# Side-chain swaps in a minibinder against a Methylotenera XRE family regulator

The binder covers a mostly helical surface of an XRE family transcriptional regulator from Methylotenera, where nonpolar side chains lie among lysines, arginines and an aspartate. Structures and binding changes alike are computed rather than measured, and reflect how a model judges each variant's interface.

Target sequence: MPKKIPENAPISIFALDMIKLWGKTISAQRKLRQITMRDFAHRMDVSLNTLQRIERGEHSVQAGNYLHAMNMLGILDRLCNTPENKMMESRTKRVRYPISKDDPDYF

Starting binder, 76 residues: NSEEIKKALMKELVELGEEFLDIVVETGDMEKLGEIFEEFLKIAEEVLAEGGVSPSEYALMMFMHNMMLVILYPNQ

Modelled complex:
């Protein structure tokens, strides 16, 4: 029995939202580090146009470029792997032992 | 109904994530960023309480959570 595959299977809205957030996160991290678009494109070995498309979150850019950008910014492991954090754990082990230290020599 | 409420809450989470990143670039106001993160956590709990969260929805929530943590706690 022949299998009918949709000719134009739409990319899911969640994938689109994710890719947009990927691009926007990359853009924000680059700006925080005060790296220009031109310099970052050079570091990534991509064209300026390709980086612009990455930061706009265009889903037609290969996912490898997004992961490459995150890696170059040193954030890939934290964005794509959080073994210790769960979405709903509002109880984080925040260090809540502020030793009252008005004296800079005290630890 | 529960599914419609969950979808509206998910949209709100995405908008908070986008607002967070806008504020990072525009002002870097750490107090405001912390307020958005707390609101994000509150709404994320409401999404989970509605139930029926798909793996794709959970992945999106987890990414936004991790992204906010990277910015709020850069040495973690």
């Amino acid at each position: 029995m022949p299998k009918k595959i949709p000719e134009n299977a739409p990319i899911s809205i969640f994938a689109l939202d994710m890719i947009k957030l990927w691009g926007k996160t990359i853009s924000a991290q680059r700006k925080l580090r005060q790296i220009t678009m031109r310099d970052f494109a050079h570091r990534m070995d991509v064209s300026l146009n390709t980086l612009q498309r990455i930061e706009r979150g265009e889903h037609s850019v290969q996912a490898g470029n997004y992961l490459h950008a995150m890696n170059m910014l040193g954030i890939l492991d934290r964005l794509c792997n959080t073994p210790e954090n769960k979405m709903m754990e509002s109880r984080t082990k925040r260090v809540r032992y502020p030793i009252s230290k008005d004296d800079p020599d005290y630890f | 109904n529960s599914e419609e409420i969950k979808k509206a809450l998910m949209k709100e989470l995405v908008e908070l994530g986008e607002e967070f990143l806008d504020i990072v670039v525009e002002t870097g106001d750490m107090e405001k960023l912390g307020e958005i993160f707390e609101e994000f956590l509150k709404i994320a709990e409401e999404v989970l309480a509605e139930g029926g969260v798909s793996p794709s929805e959970y992945a999106l929530m987890m990414f936004m959570h991790n992204m906010m943590l990277v910015i709020l706690y850069p040495n973690q």

The binder's first helix runs along the target from Lys24 to Leu32. Its third helix reaches from target Phe14, past Met18 and Trp22, to Ile75, Arg78 and Leu79. Each candidate is made from the working design, the best variant so far, and compared with it. Swaps always refer to the binder.

## p.Leu21Val

Binder Leu21, in the first helix, rests against target Lys24 and Thr25. Shortening it to valine is predicted to destabilize the complex greatly. Valine keeps the target's Lys24 but loses Thr25, the binder shifts, and its Tyr58 leaves target Met87. The shorter side chain probably cannot span this patch.

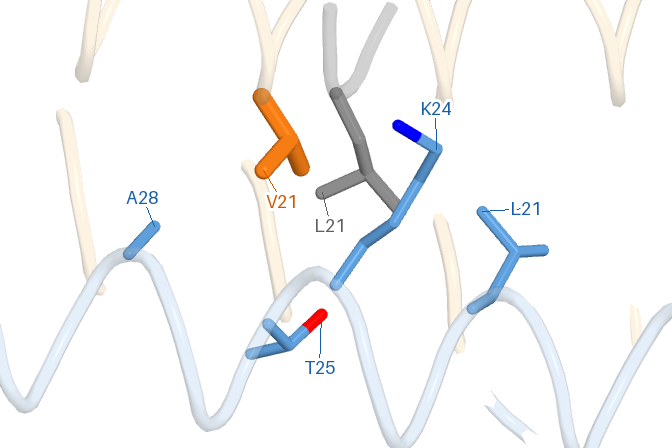
Binder p.Leu21Val beside target Leu21, Lys24, Thr25 and Ala28, with the old side chain gray, the new one orange and target residues blue. Each close-up shows one of several predicted models, with close polar atoms joined by dashes; the text goes by what most predictions agree on, which may be fewer bonds.

## p.Tyr58Phe/p.Ile71Glu

In the third helix, binder Tyr58 lies against target Met87, and binder Ile71 grazes target Gln29. With phenylalanine and glutamate in their places, computed binding goes down sharply. The model cannot place this binder reliably. A new charge at a nonpolar position may be costly, but its effect cannot be separated from that of the lost hydroxyl.

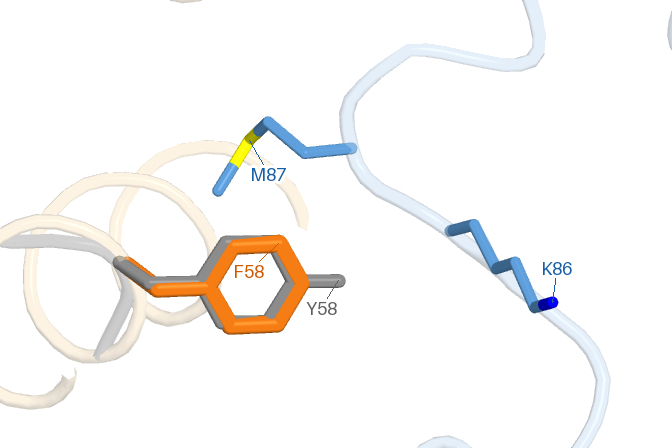
Binder p.Tyr58Phe, laid onto the earlier design's pose, with target Lys86 and Met87.

## p.Leu21Tyr

Tyrosine replaces the binder leucine that meets target Lys24 and Thr25. This candidate is expected to be a much weaker binder. Its position on the target is uncertain, though a plausible explanation is that a long, flat ring fits leucine's space poorly.

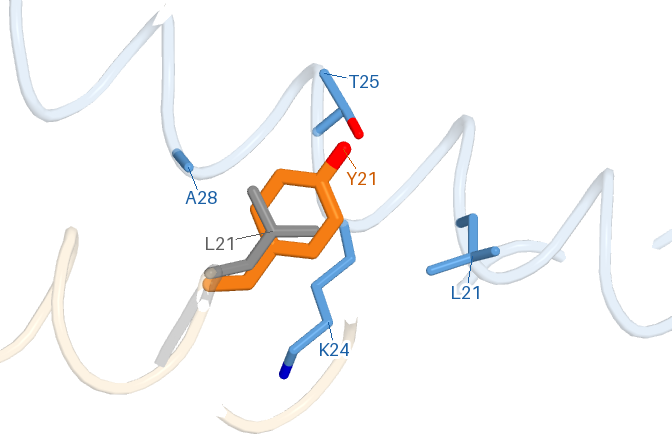
Binder p.Leu21Tyr, laid onto the earlier design's pose, with target Leu21, Lys24, Thr25 and Ala28.

## p.Val70Leu

Binder Val70, in the third helix, contacts target Ile75 and Arg78. Leucine here is predicted to stabilize the complex, and it enters the working design. It keeps those partners and reaches target Leu79, while the binder shifts and its Tyr58 trades target Met87 for Pro98. The extra carbon likely fills nonpolar space that valine leaves open.

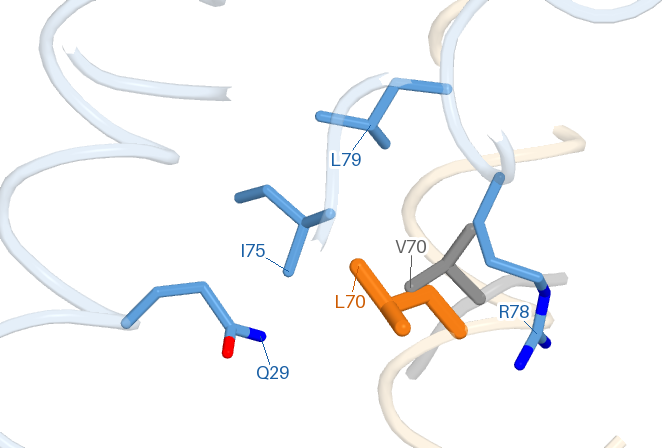
Binder p.Val70Leu with target Gln29, Ile75, Arg78 and Leu79.

## p.Glu18Lys/p.Met64Ile

Binder Glu18, in the first helix, brushes target Leu21 and Lys24, and binder Met64, in the third, sits against target Leu21. Computed binding goes up, and both swaps are carried forward. The new lysine settles against target Lys24, the isoleucine retains target Leu21, and binder Tyr58 loses target Pro98. Since lysine beside lysine offers no charge attraction, closer packing is a likelier cause, though neither swap is tested alone.

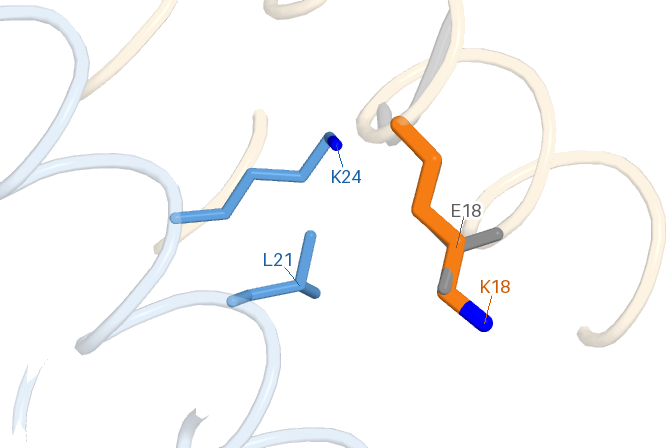
Binder p.Glu18Lys with target Leu21 and Lys24.

## p.Phe63Val/p.Leu70Phe

Binder Phe63, in the third helix, nestles among target Met18, Leu21, Trp22 and Leu79, while binder Leu70 meets target Ile75, Arg78 and Leu79. Shrinking the first and enlarging the second is predicted to be very harmful. No dependable arrangement emerges. Valine may leave a cavity, the new ring may crowd its neighbours, or both.

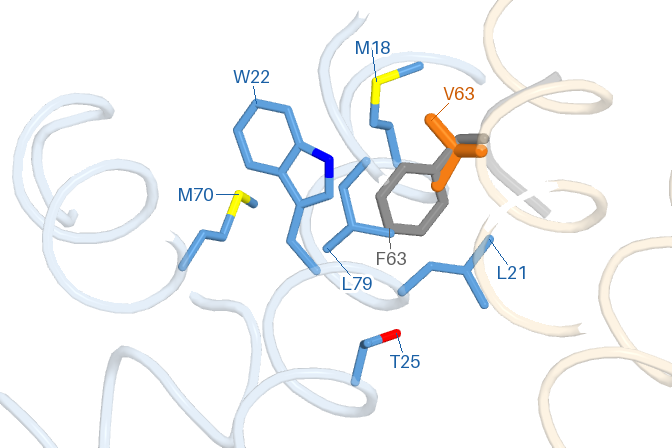
Binder p.Phe63Val with target Met18, Leu21, Trp22, Thr25, Met70 and Leu79.

## p.Leu21Gly/p.Ser56Val

Binder Leu21 covers target Lys24 and Thr25, and binder Ser56, early in the third helix, touches target Phe14. Computed binding drops steeply, and the model is unsure where the binder sits. Glycine removes the packing side chain and tends to loosen helices, which could explain the loss, although the valine may contribute.

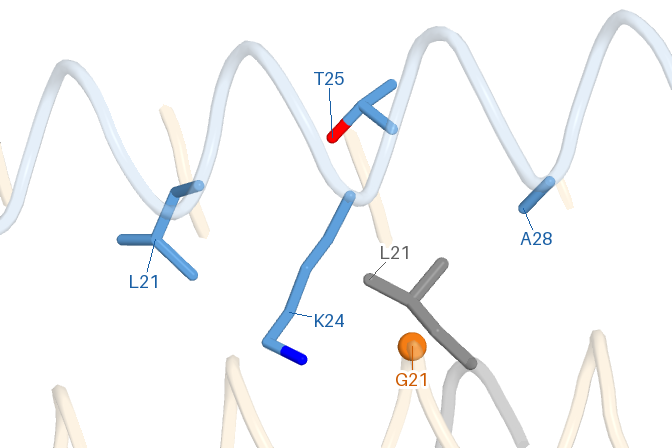
Binder p.Leu21Gly with target Leu21, Lys24, Thr25 and Ala28.

## p.Val14Arg/p.Asp22Ile

In the first helix, binder Val14 touches target Asp17, and binder Asp22 forms a salt bridge with target Lys24. The pair of swaps is predicted to destabilize the complex severely. Arginine makes a salt bridge with target Asp17, and binder Leu70 gains target Gln29. However, the isoleucine finds no lasting partner, and binder Lys18 leaves target Lys24. The new bridge seemingly cannot repay those losses, or the arginine carries a cost of its own.

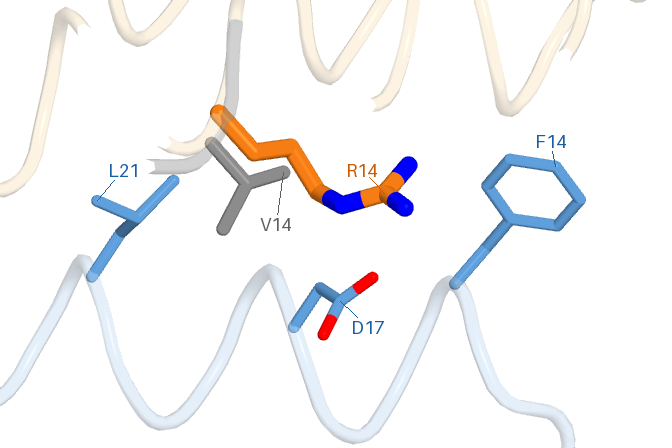
Binder p.Val14Arg with target Phe14, Asp17 and Leu21.

## p.Val24Tyr/p.Tyr73Gln

Binder Val24, in the first helix, meets target Leu32, while binder Tyr73, in the closing loop, has a backbone hydrogen bond to target Arg78. The result is expected to be a far weaker binder. Glutamine preserves that bond and the new tyrosine adds target Ala28, but binder Val25 loses target Lys31. These modest changes do not readily explain so large a drop.

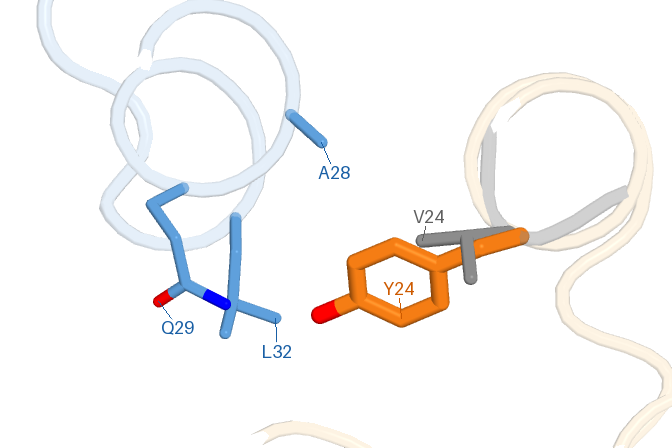
Binder p.Val24Tyr with target Ala28, Gln29 and Leu32, the old binder laid onto the new pose.

## p.Glu50Ile/p.Ile71Val

Binder Glu50, in the second helix, has no regular partner on the target, and binder Ile71 only skims target Gln29. Together the swaps are predicted to be helpful, and both join the working design. Neither position gains a contact, but binder Leu70 now rests against target Gln29. The benefit may be indirect and cannot be assigned to either swap.

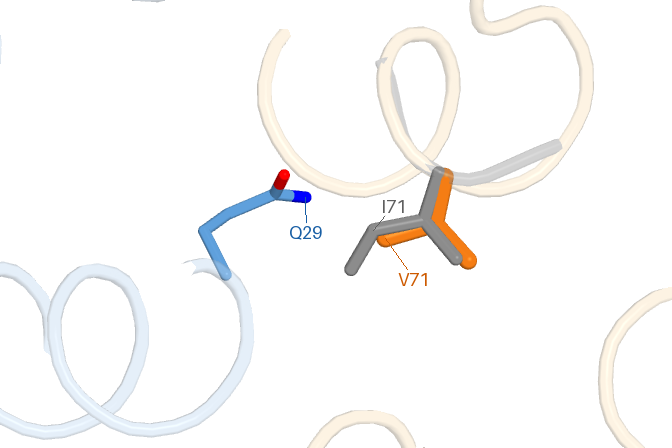
Binder p.Ile71Val with target Gln29, the old binder laid onto the new pose.

## p.Gly51Phe/p.Met67Gln

Binder Gly51 lies in a loop without lasting target contact, whereas binder Met67, in the third helix, presses against target Thr25. Computed binding falls a long way. The binder moves, the phenylalanine stays unengaged, and the glutamine merely grazes target Thr25 and Leu79. A polar amide may pack less well than methionine, and losing glycine may strain the loop.

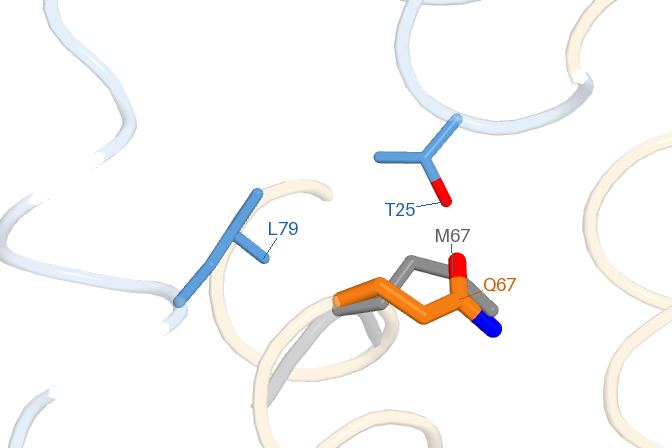
Binder p.Met67Gln with target Thr25 and Leu79.

## p.Val25Lys

Binder Val25, in the first helix, lies against target Ala28 and Lys31. Lysine here is predicted to be harmful. It keeps both and adds target Ser27, and in the shifted complex binder Val24 reaches target Ala28. Its positive charge also comes close to target Lys24, and that repulsion probably outweighs the added packing.

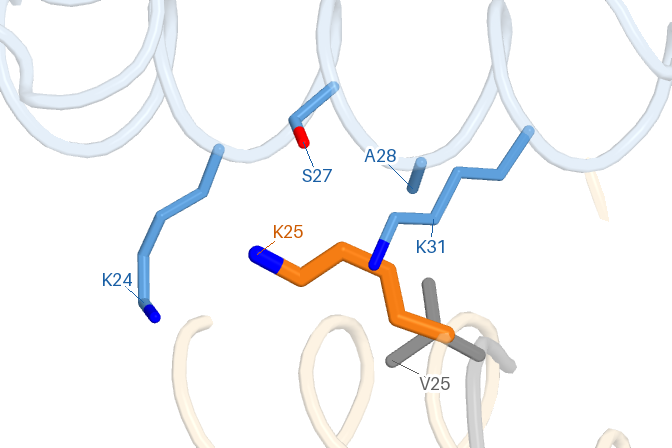
Binder p.Val25Lys with target Lys24, Ser27, Ala28 and Lys31.

## p.Leu21Phe

Phenylalanine takes the place of binder Leu21 against target Lys24 and Thr25. The swap is predicted to destabilize the complex strongly, leaving no trustworthy placement. Its resemblance to the tyrosine result suggests that the ring's size and shape, more than a hydroxyl, cause the trouble.

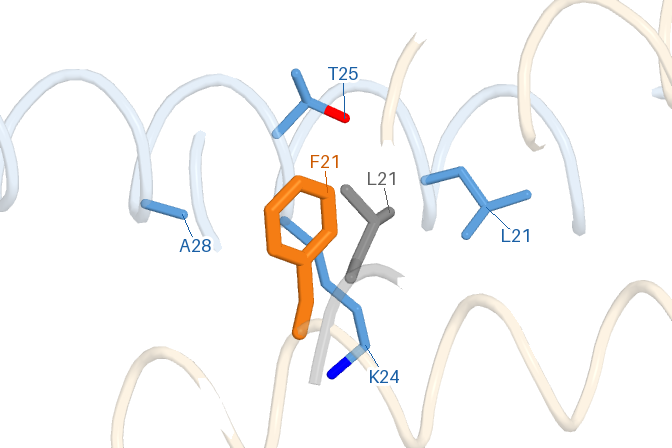
Binder p.Leu21Phe with target Leu21, Lys24, Thr25 and Ala28.

## p.Ala44Met

Binder Ala44, in the second helix, makes no consistent contact with the target. Methionine is predicted to be harmless but brings no gain, so it is not kept. Although the binder shifts, the longer side chain also finds no partner, which likely explains the flat result.

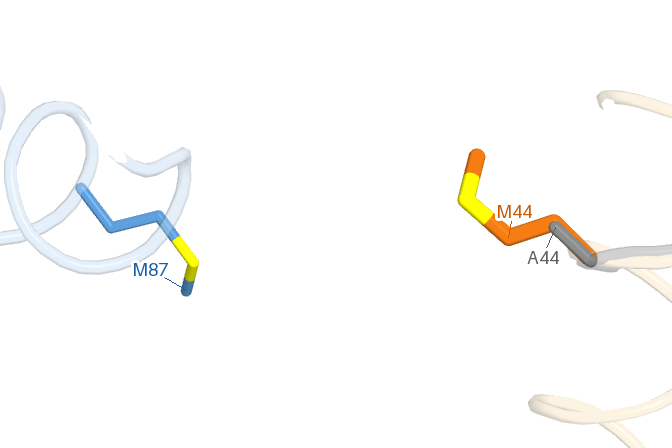
Binder p.Ala44Met with target Met87.

## p.Gly17Trp/p.Phe63Met

Binder Gly17, in the first helix, just reaches target Leu21. Binder Phe63 is by now surrounded by target Met18, Leu21, Trp22, Thr25, Met70 and Leu79. This candidate is expected to bind far more weakly, and its docking is unresolved. Tryptophan may not fit where glycine sits, and flexible methionine may fill the pocket less well than a ring.

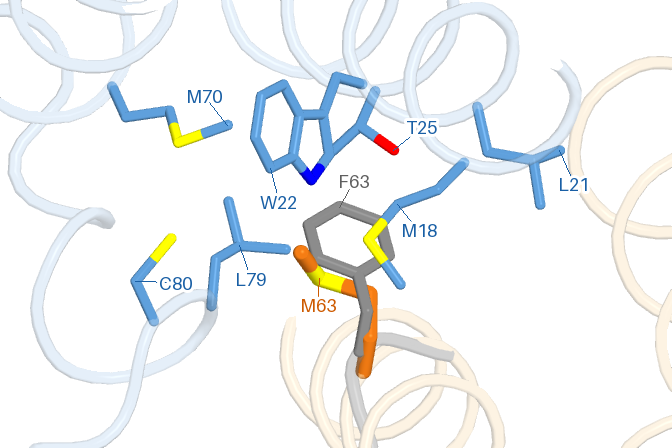
Binder p.Phe63Met with target Met18, Leu21, Trp22, Thr25, Met70, Leu79 and Cys80.

## p.Tyr58Arg

In the working design, binder Tyr58 has only a glancing contact with target Arg91. With arginine, computed binding stays about level, and the swap is not adopted. The arginine holds no steady partner, and as the binder shifts, its His65 gains target Met88 and its Phe63 loses target Met70. Position 58 appears to contribute little in this setting.

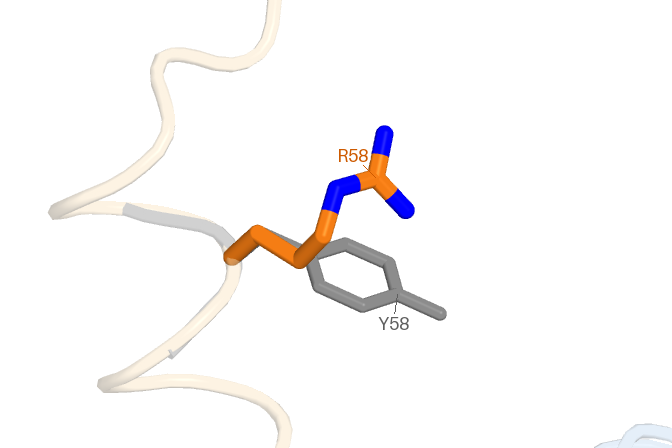
Binder p.Tyr58Arg, the old binder laid onto the new pose, with no target residue near enough to draw.

## p.Lys18Glu/p.His65Tyr

Binder Lys18 lies along target Lys24, while binder His65, in the third helix, has no persistent target contact. The combination is predicted to be neutral, and the working design stands. Glutamate still meets target Lys24 and tyrosine reaches target Met87, but the binder moves and its Phe63 loses target Met70. Either the charge at position 18 matters little, or the changes offset each other.

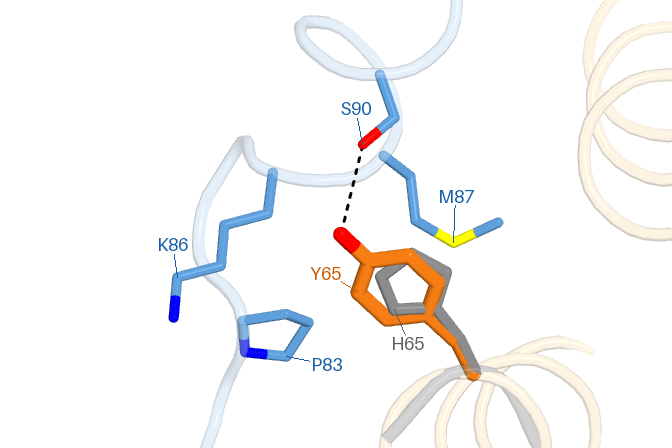
Binder p.His65Tyr with target Pro83, Lys86, Met87 and Ser90, the old binder laid onto the new pose.

## p.Lys18Trp/p.His65Gln

Binder Lys18, against target Lys24, becomes tryptophan, and the unengaged binder His65 becomes glutamine. Computed binding goes down. Tryptophan spreads over target Lys20, Leu21 and Lys24, and glutamine brushes target Arg94 and Tyr97. The binder shifts and its Phe63 loses target Met70, but neutral candidates share that loss, so the contacts leave the decline unexplained.

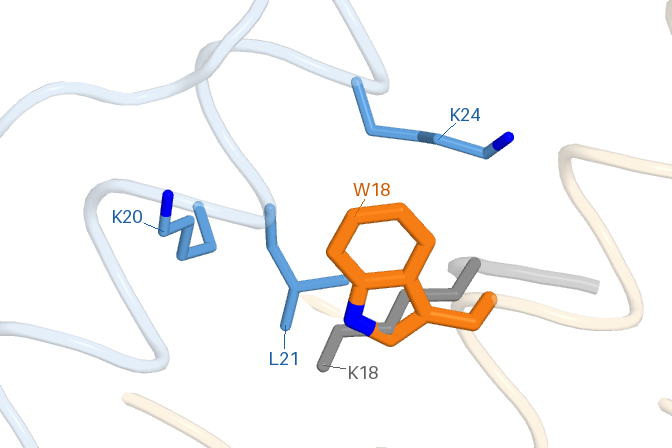
Binder p.Lys18Trp with target Lys20, Leu21 and Lys24.

## The design carrying p.Glu18Lys/p.Glu50Ile/p.Met64Ile/p.Val70Leu/p.Ile71Val

The best of the series is the working design reached with p.Glu50Ile/p.Ile71Val. It is expected to be a much stronger binder than the start, and its interface is modelled with confidence.

Final sequence: NSEEIKKALMKELVELGKEFLDIVVETGDMEKLGEIFEEFLKIAEEVLAIGGVSPSEYALMMFIHNMMLLVLYPNQ

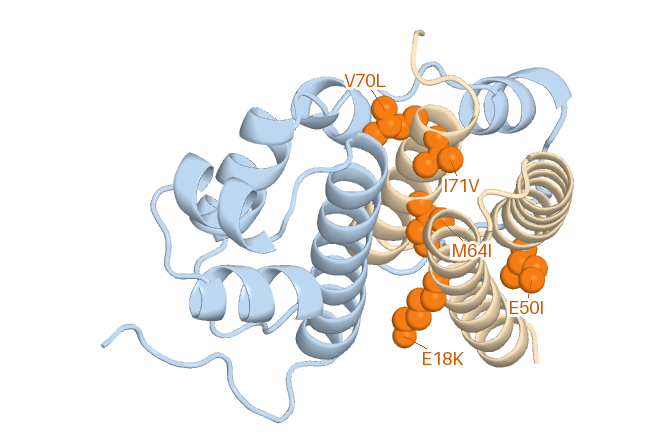
The whole final complex, with the target pale blue, the binder pale orange and side chains that differ from the start as orange spheres.

## What this target wants from a binder

The predictions favor closely sized nonpolar side chains on the binder's first and third helices. The clearest evidence comes from single swaps. Leucine at binder position 21, against target Lys24 and Thr25, fares far better than valine or an aromatic ring. Leucine at position 70 outdoes valine, apparently by reaching target Leu79. Paired swaps also support, less directly, keeping binder Phe63 in the pocket around target Trp22, binder Met67 against target Thr25, and a compact binder Val24 beside target Leu32.

Around this core, the favored design keeps a salt bridge from binder Asp22 to target Lys24 and a hydrogen bond from binder Asn66 to target Asn81. Binder Leu69, Tyr73 and Pro74 make backbone hydrogen bonds to target Arg78. Binder positions 44 and 58 tolerate the single swaps tried there.

The predictions argue against resizing binder Leu21, replacing the ring of binder Phe63, or putting a positive charge at binder position 25, near target Lys24. They also caution against chasing contacts alone, since several candidates with larger side chains touch more of the target and still lose computed binding.